The surface covered by the binder was a patch of strands and loops on a KOW domain-containing protein from Pseudomonas, where exposed hydrophobic side chains lay among lysines and arginines. All structures and binding outcomes here were computed, and none was measured.

The target sequence: MNRPTQDFLQSLERGSRVIVDQGQNGQVTGKVSKITEKLIFVRLGKELRRFTREDGGTFQAPSPSRSWLLPVEAA

The starting design, a 76-residue minibinder: SAEEQLRILIAIAYYLSDYYEKNGITDEVFEVKVNFKDADYYIKRLQEVEKKIDLLIGLEKQGGNAYIYFVYDPDN

Folding the sequences together gives this model.
Amino acid sequence: MNRPTQDFLQSLERGSRVIVDQGQNGQVTGKVSKITEKLIFVRLGKELRRFTREDGGTFQAPSPSRSWLLPVEAA
Amino acid sequence: SAEEQLRILIAIAYYLSDYYEKNGITDEVFEVKVNFKDADYYIKRLQEVEKKIDLLIGLEKQGGNAYIYFVYDPDN
């Protein structure tokens, strides 16, 4: 499963389109709604999901898997 | 009751929107643990409120628990 680079994560701003890579569950496209000091909030349809700015993985994700933010071009 | 808890969640949303705006708070997340069985009902109803105020409202399910969370977003 691919991991985002720090350069990619630092490039994100409100309105950025991103891929959420769910591993075996596939990839979905989302839009960054808000960035705080430690978190990136991504809108996926009606759902809002939190990702950490440190590594781009799902915030407080269940142990079996995390989703990861990726550039749209990586799809 | 689910209706009573929903009214509380809506009250929290309006309170936080005003509180965060007046105090310039943009980075804090407030979480409320809710009944897992009613969580989908709550988030569906709260999404209508989200459209009217400067909050982002989300739902997180973890380990049989459900949490509604709120964060200020003046550009929502």

At the outset, the binder's V29, Y69 and V71 gathered around target F41, while its L56 and Y69 lay against target L48. Its acidic residues formed salt bridges: E31 and E60 with target R50, E50 with target R43, and D73 with target R14. Each step made changes to the best binder so far, the parent sequence.

## Step 1: D27N+N76E

With D27N+N76E, predicted binding was reduced. Binder loop residue D27 had rested on target T36, near the like charge of E37, while the terminal N76 had grazed target R14. Asparagine might have relieved the repulsion, but the variant could not be placed reliably, leaving the loss unexplained.

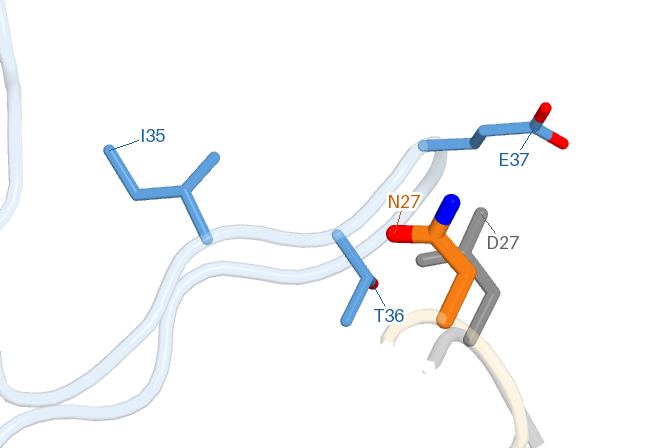
D27N is shown with the old side chain in gray, the new in orange, and target I35, T36 and E37 in blue. Only one of the repeated predictions is pictured each time, with dashes for its possible hydrogen bonds; only those that persist from model to model count as bonds in the text.

## Step 2: D27L+D75E

The pair D27L+D75E was predicted to be damaging. Leucine offered a hydrophobic neighbor to target T36, and glutamate lengthened a tail residue that had made a backbone hydrogen bond with target R14. No dependable arrangement emerged to show which mattered.

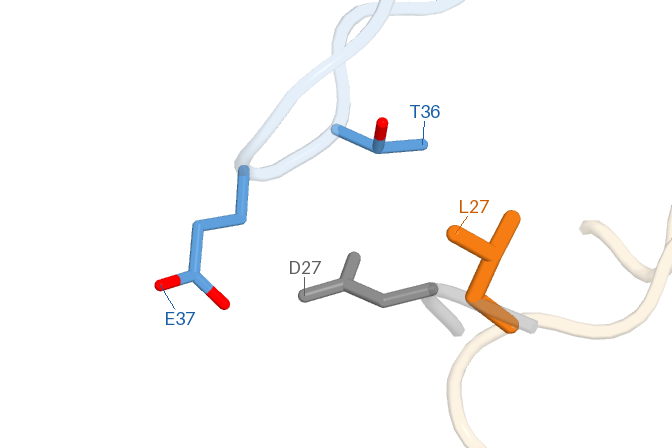
D27L appears beside target T36 and E37.

## Step 3: D27Q+Y42I

For D27Q+Y42I, predicted affinity fell sharply. Glutamine removed the charge near target T36, while Y42, in the binder's second helix, had made no lasting target contact. The binding geometry became uncertain, and an effect of isoleucine on the binder's own fold was possible.

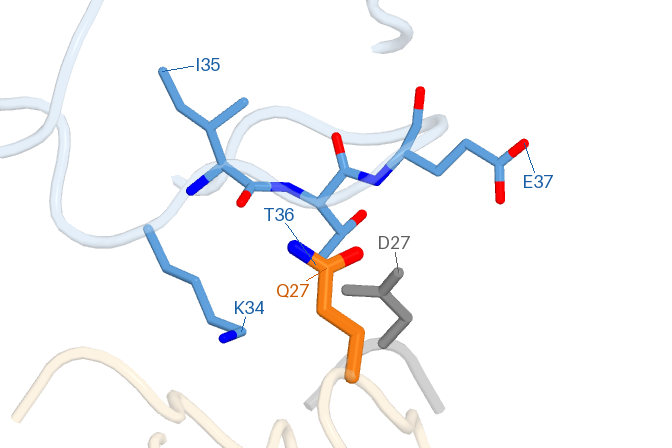
D27Q is overlaid on the earlier pose, near target K34, T36 and E37.

## Step 4: Q62H+D73E

With Q62H+D73E, the modelled interface improved. In the binder's tail, E73 kept the salt bridge to target R14 and added one to K34, plausibly because glutamate reaches farther than aspartate. Position 62, in the second strand, only brushed target Q60 before and after. The contacts thus pointed to D73E, although it was not tested alone. Both changes entered the parent sequence.

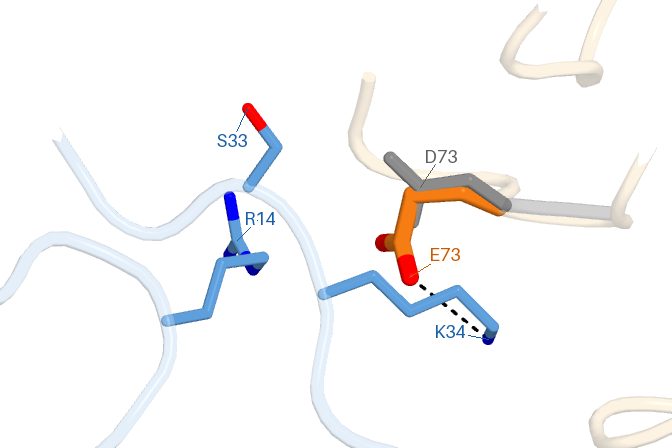
D73E is seen with target R14, S33 and K34.

## Step 5: V29E+D75V

V29E+D75V greatly reduced predicted binding. Binder loop residue V29 had leaned on target F41, where a charge would probably be costly to bury. Valine at 75 also removed an acid near target R14. Either could have contributed, and the new contacts were unresolved.

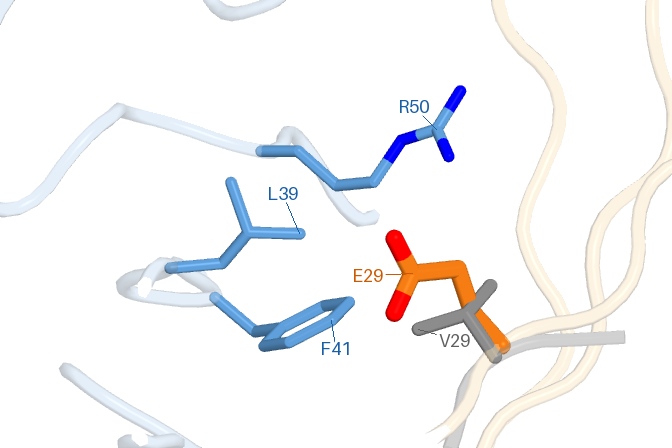
V29E is drawn with target L39, F41 and R50.

## Step 6: T26K+G58E

After T26K+G58E, the modelled interface deteriorated badly. Binder loop residue T26 had made a backbone hydrogen bond with target K34, and G58, in the second strand, had skimmed target L48. Lysine may have repelled K34, or glutamate crowded L48, but there was no trustworthy structure to check.

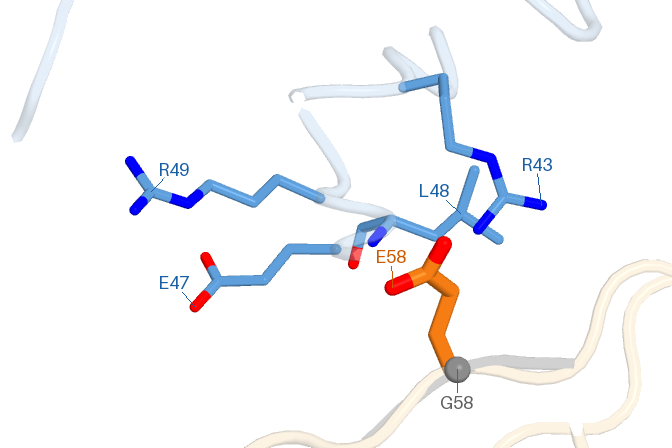
G58E is superimposed on the earlier pose, with target R43, E47, L48 and R49.

## Step 7: Y72L+N76D

Y72L+N76D was predicted to be highly damaging. Y72, in the binder's third strand, had bonded to target K34 through its backbone, and N76 had no persistent contact. Leucine could in principle have kept that bond, so the old contacts did not explain why the variant lacked a clear placement.

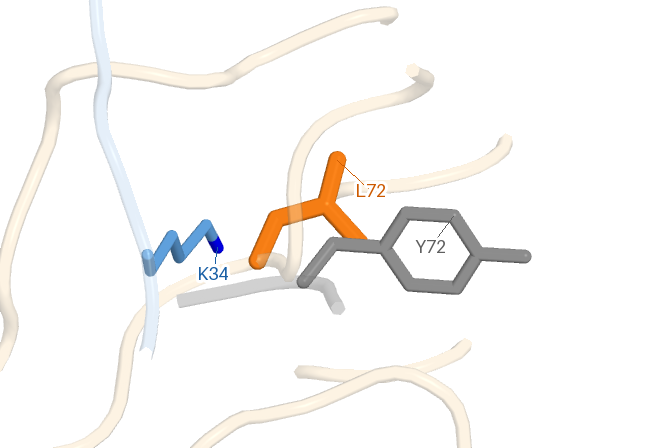
Y72L is shown next to target K34.

## Step 8: Q47R+L56T

Predicted affinity with Q47R+L56T fell steeply, and the docking became unclear. Q47, in the binder's second helix, had touched target K46 and hydrogen-bonded to its backbone. L56, in the second strand, had been lying against target S33 and K34. Arginine may have met charge repulsion, while threonine offered less nonpolar surface.

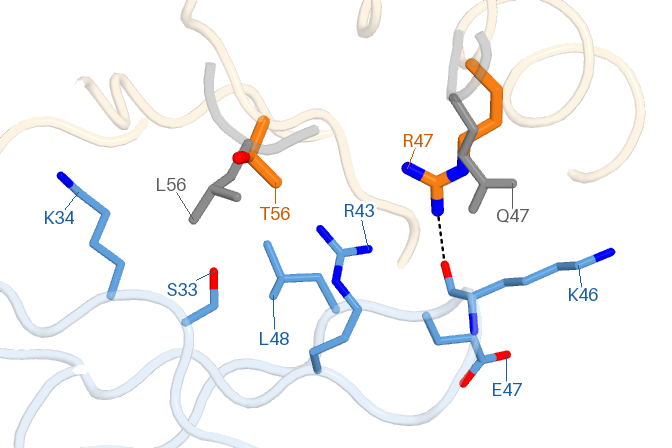
L56T and Q47R appear with target S33, K34, R43 and K46.

## Step 9: L56A+D75Q

With L56A+D75Q, predicted binding was much reduced. Alanine removed most of the side chain that had covered target S33 and K34, and glutamine neutralized the acid near target R14. Lost packing was a reasonable inference, though no reliable complex supported it.

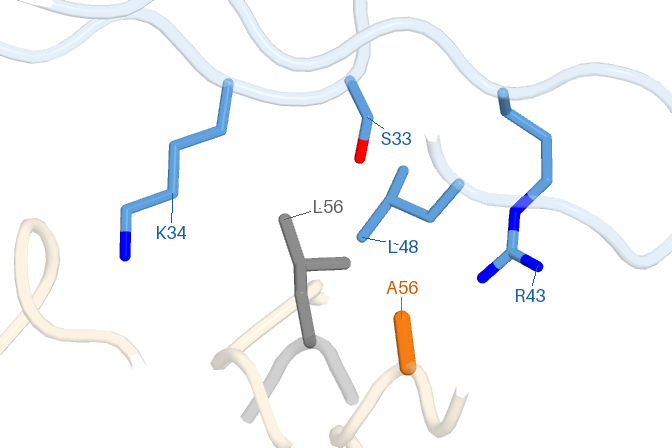
L56A is pictured with target S33, K34, R43 and L48.

## Step 10: D27S+L55I

D27S+L55I made the modelled interface deteriorate severely, leaving its geometry in doubt. Serine shortened the residue on target T36, while L55, in the binder's second strand, had lacked a stable contact. Every replacement of D27 had fared worse despite removing a charge near target E37, though always alongside another change.

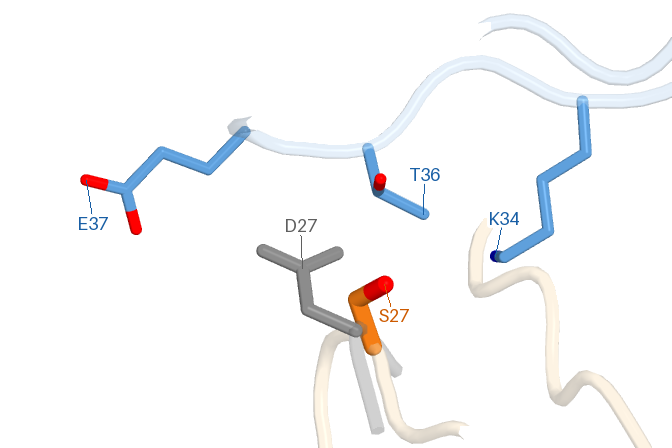
D27S is laid over the earlier pose, beside target K34, T36 and E37.

## Step 11: E50F+L56M

The combination E50F+L56M was predicted to be very damaging. Phenylalanine in the binder's second helix could not preserve the salt bridge to target R43, and methionine may have fitted target S33 and K34 less well than leucine. Where either settled remained uncertain.

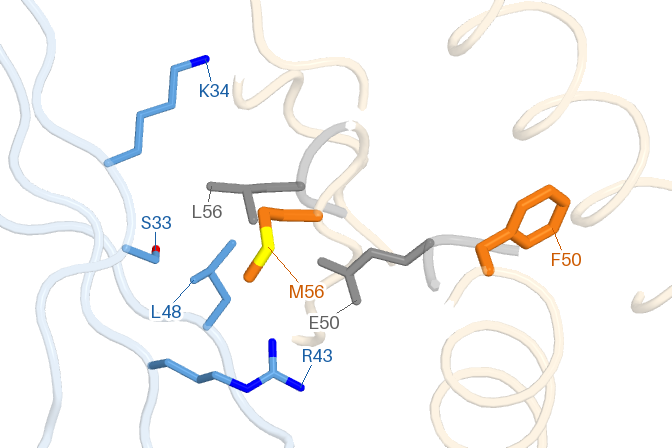
L56M and E50F are displayed with target S33, K34, R43 and L48.

## Step 12: H62Q+Y69R

For H62Q+Y69R, predicted affinity fell a long way, with no convincing placement. Y69, in the binder's third strand, had contacted target F41, L48 and R50 and hydrogen-bonded to the L48 backbone. Arginine there may have been repelled by R50, whereas the reversion at 62 involved only a glancing contact.

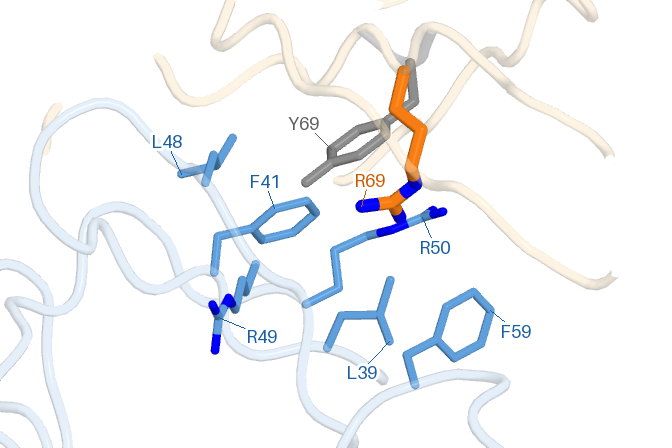
Y69R is mapped onto the earlier pose, among target F41, L48 and R50.

## Step 13: V29Q+Y69K

With V29Q+Y69K, predicted binding was strongly reduced. Both binder positions had touched target F41, and the replacements brought an amide and a positive charge toward that ring. This probably suited the patch poorly, though the new contacts could not be established.

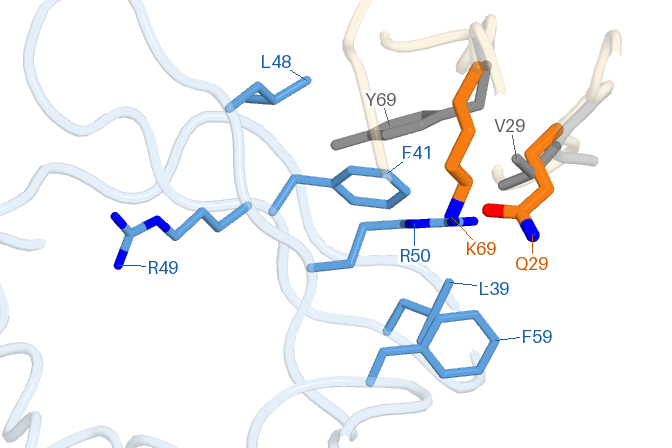
Y69K and V29Q are overlaid on the earlier pose, with target F41, L48 and R50.

## Step 14: Y69W+V71D

Under Y69W+V71D, the modelled interface deteriorated greatly and lost any well-defined arrangement. V71, also in the binder's third strand, had nestled against target K34 and F41. Aspartate might have attracted the lysine but was a poor partner for the ring, and tryptophan may have been too bulky.

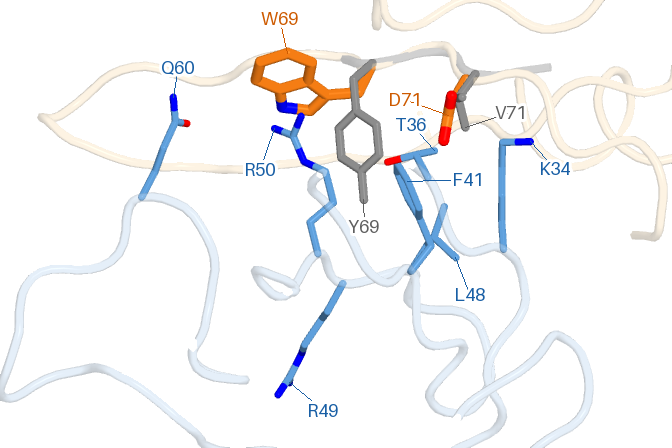
Y69W and V71D are set on the earlier pose, near target K34, F41, L48 and R50.

## Step 15: L56T+Y69F

L56T+Y69F was predicted to be severely damaging, and its binding mode was unresolved. Phenylalanine lacked the hydroxyl that had presumably bonded to the backbone of target L48. However, L56T had already appeared in a large loss, so thinner packing on target S33 and K34 was also a candidate.

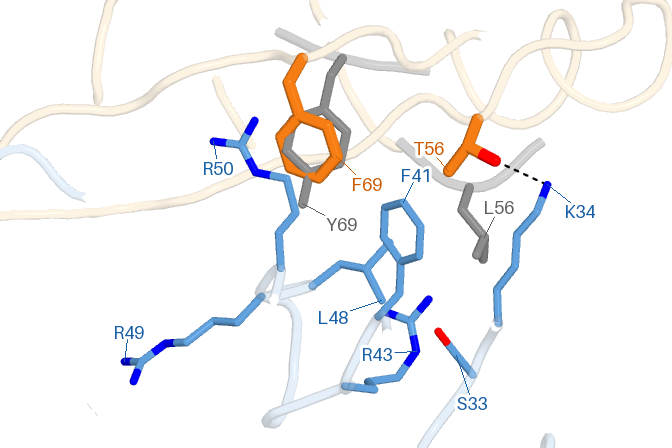
Y69F and L56T are shown with target S33, K34, F41, L48 and R50.

## Step 16: T26V+I57L

With T26V+I57L, predicted affinity fell markedly. T26 had bonded to target K34 through its backbone, and I57, in the binder's second strand, had only just reached target L48. Both changes roughly preserved size, and with no credible new pose, the contacts offered no explanation.

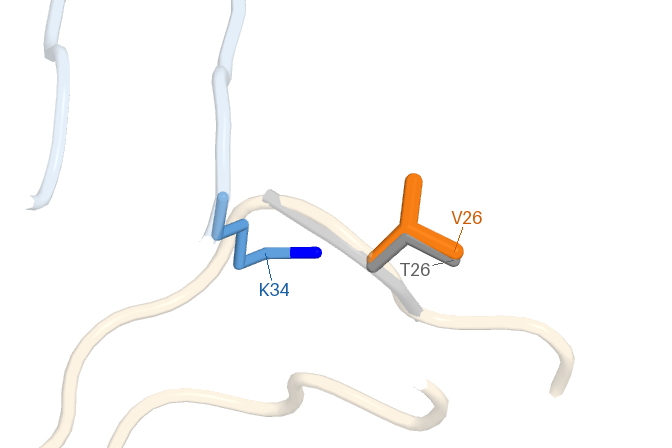
T26V is superimposed on the earlier pose beside target K34.

## Step 17: A11E+Y69L

With A11E+Y69L, predicted binding was greatly improved. Position 11, in the binder's first helix, had no sustained target contact before or after. L69 rested on target R50, giving up tyrosine's contacts with F41 and L48.

Elsewhere, binder D40 gained a salt bridge to target K46, binder I43 settled against that lysine, and binder I57 made a backbone hydrogen bond with target R43. Binder Q47 lost its bond to the K46 backbone. The smaller, still nonpolar leucine may have let the binder reseat itself, although A11E could have contributed indirectly. Both changes were kept.

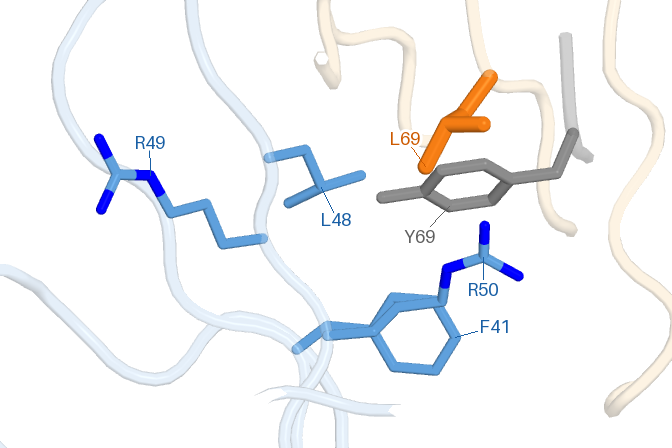
Y69L is drawn with target F41, L48, R49 and R50.

## The resulting design

The best design carried A11E+Q62H+Y69L+D73E. Its predicted binding was much improved over the start, with moderate confidence in the modelled interface.

Its sequence: SAEEQLRILIEIAYYLSDYYEKNGITDEVFEVKVNFKDADYYIKRLQEVEKKIDLLIGLEKHGGNAYILFVYEPDN

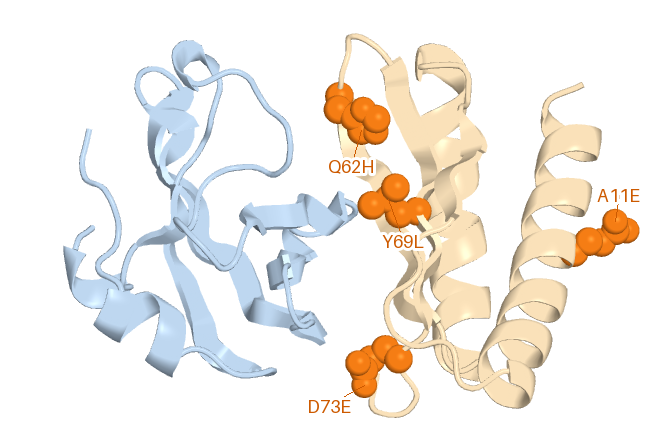
The whole final complex is shown with the target in pale blue, the binder in pale orange, and side chains that differ from the start as orange spheres.

## What this target asked of a binder

The predictions favored acidic side chains facing the target's basic ones: binder E31 and E60 with target R50, D40 with K46, E50 with R43, and E73 with K34. They also favored aliphatic packing, with binder V29 and V71 on target F41, L56 on S33 and K34, I43 on K46, and L69 on R50. Lysine and arginine can serve both purposes, since their charged tips sit on nonpolar stems.

Hydrogen bonds involving the backbone completed the modelled interface. Binder L59 paired with the main chain of target K46 and L48, while binder T26 and Y72 bonded to target K34, I57 to R43, Q47 to G45, and D75 to R14.

The predictions argued against polar or charged replacements around target F41, extra positive charge near its basic residues, and replacing binder D27, E50, L56 or D75. Because the changes came in pairs, each of these preferences remained an inference. At binder position 69, the favored design held leucine, so a well-connected aromatic residue had turned out to be replaceable.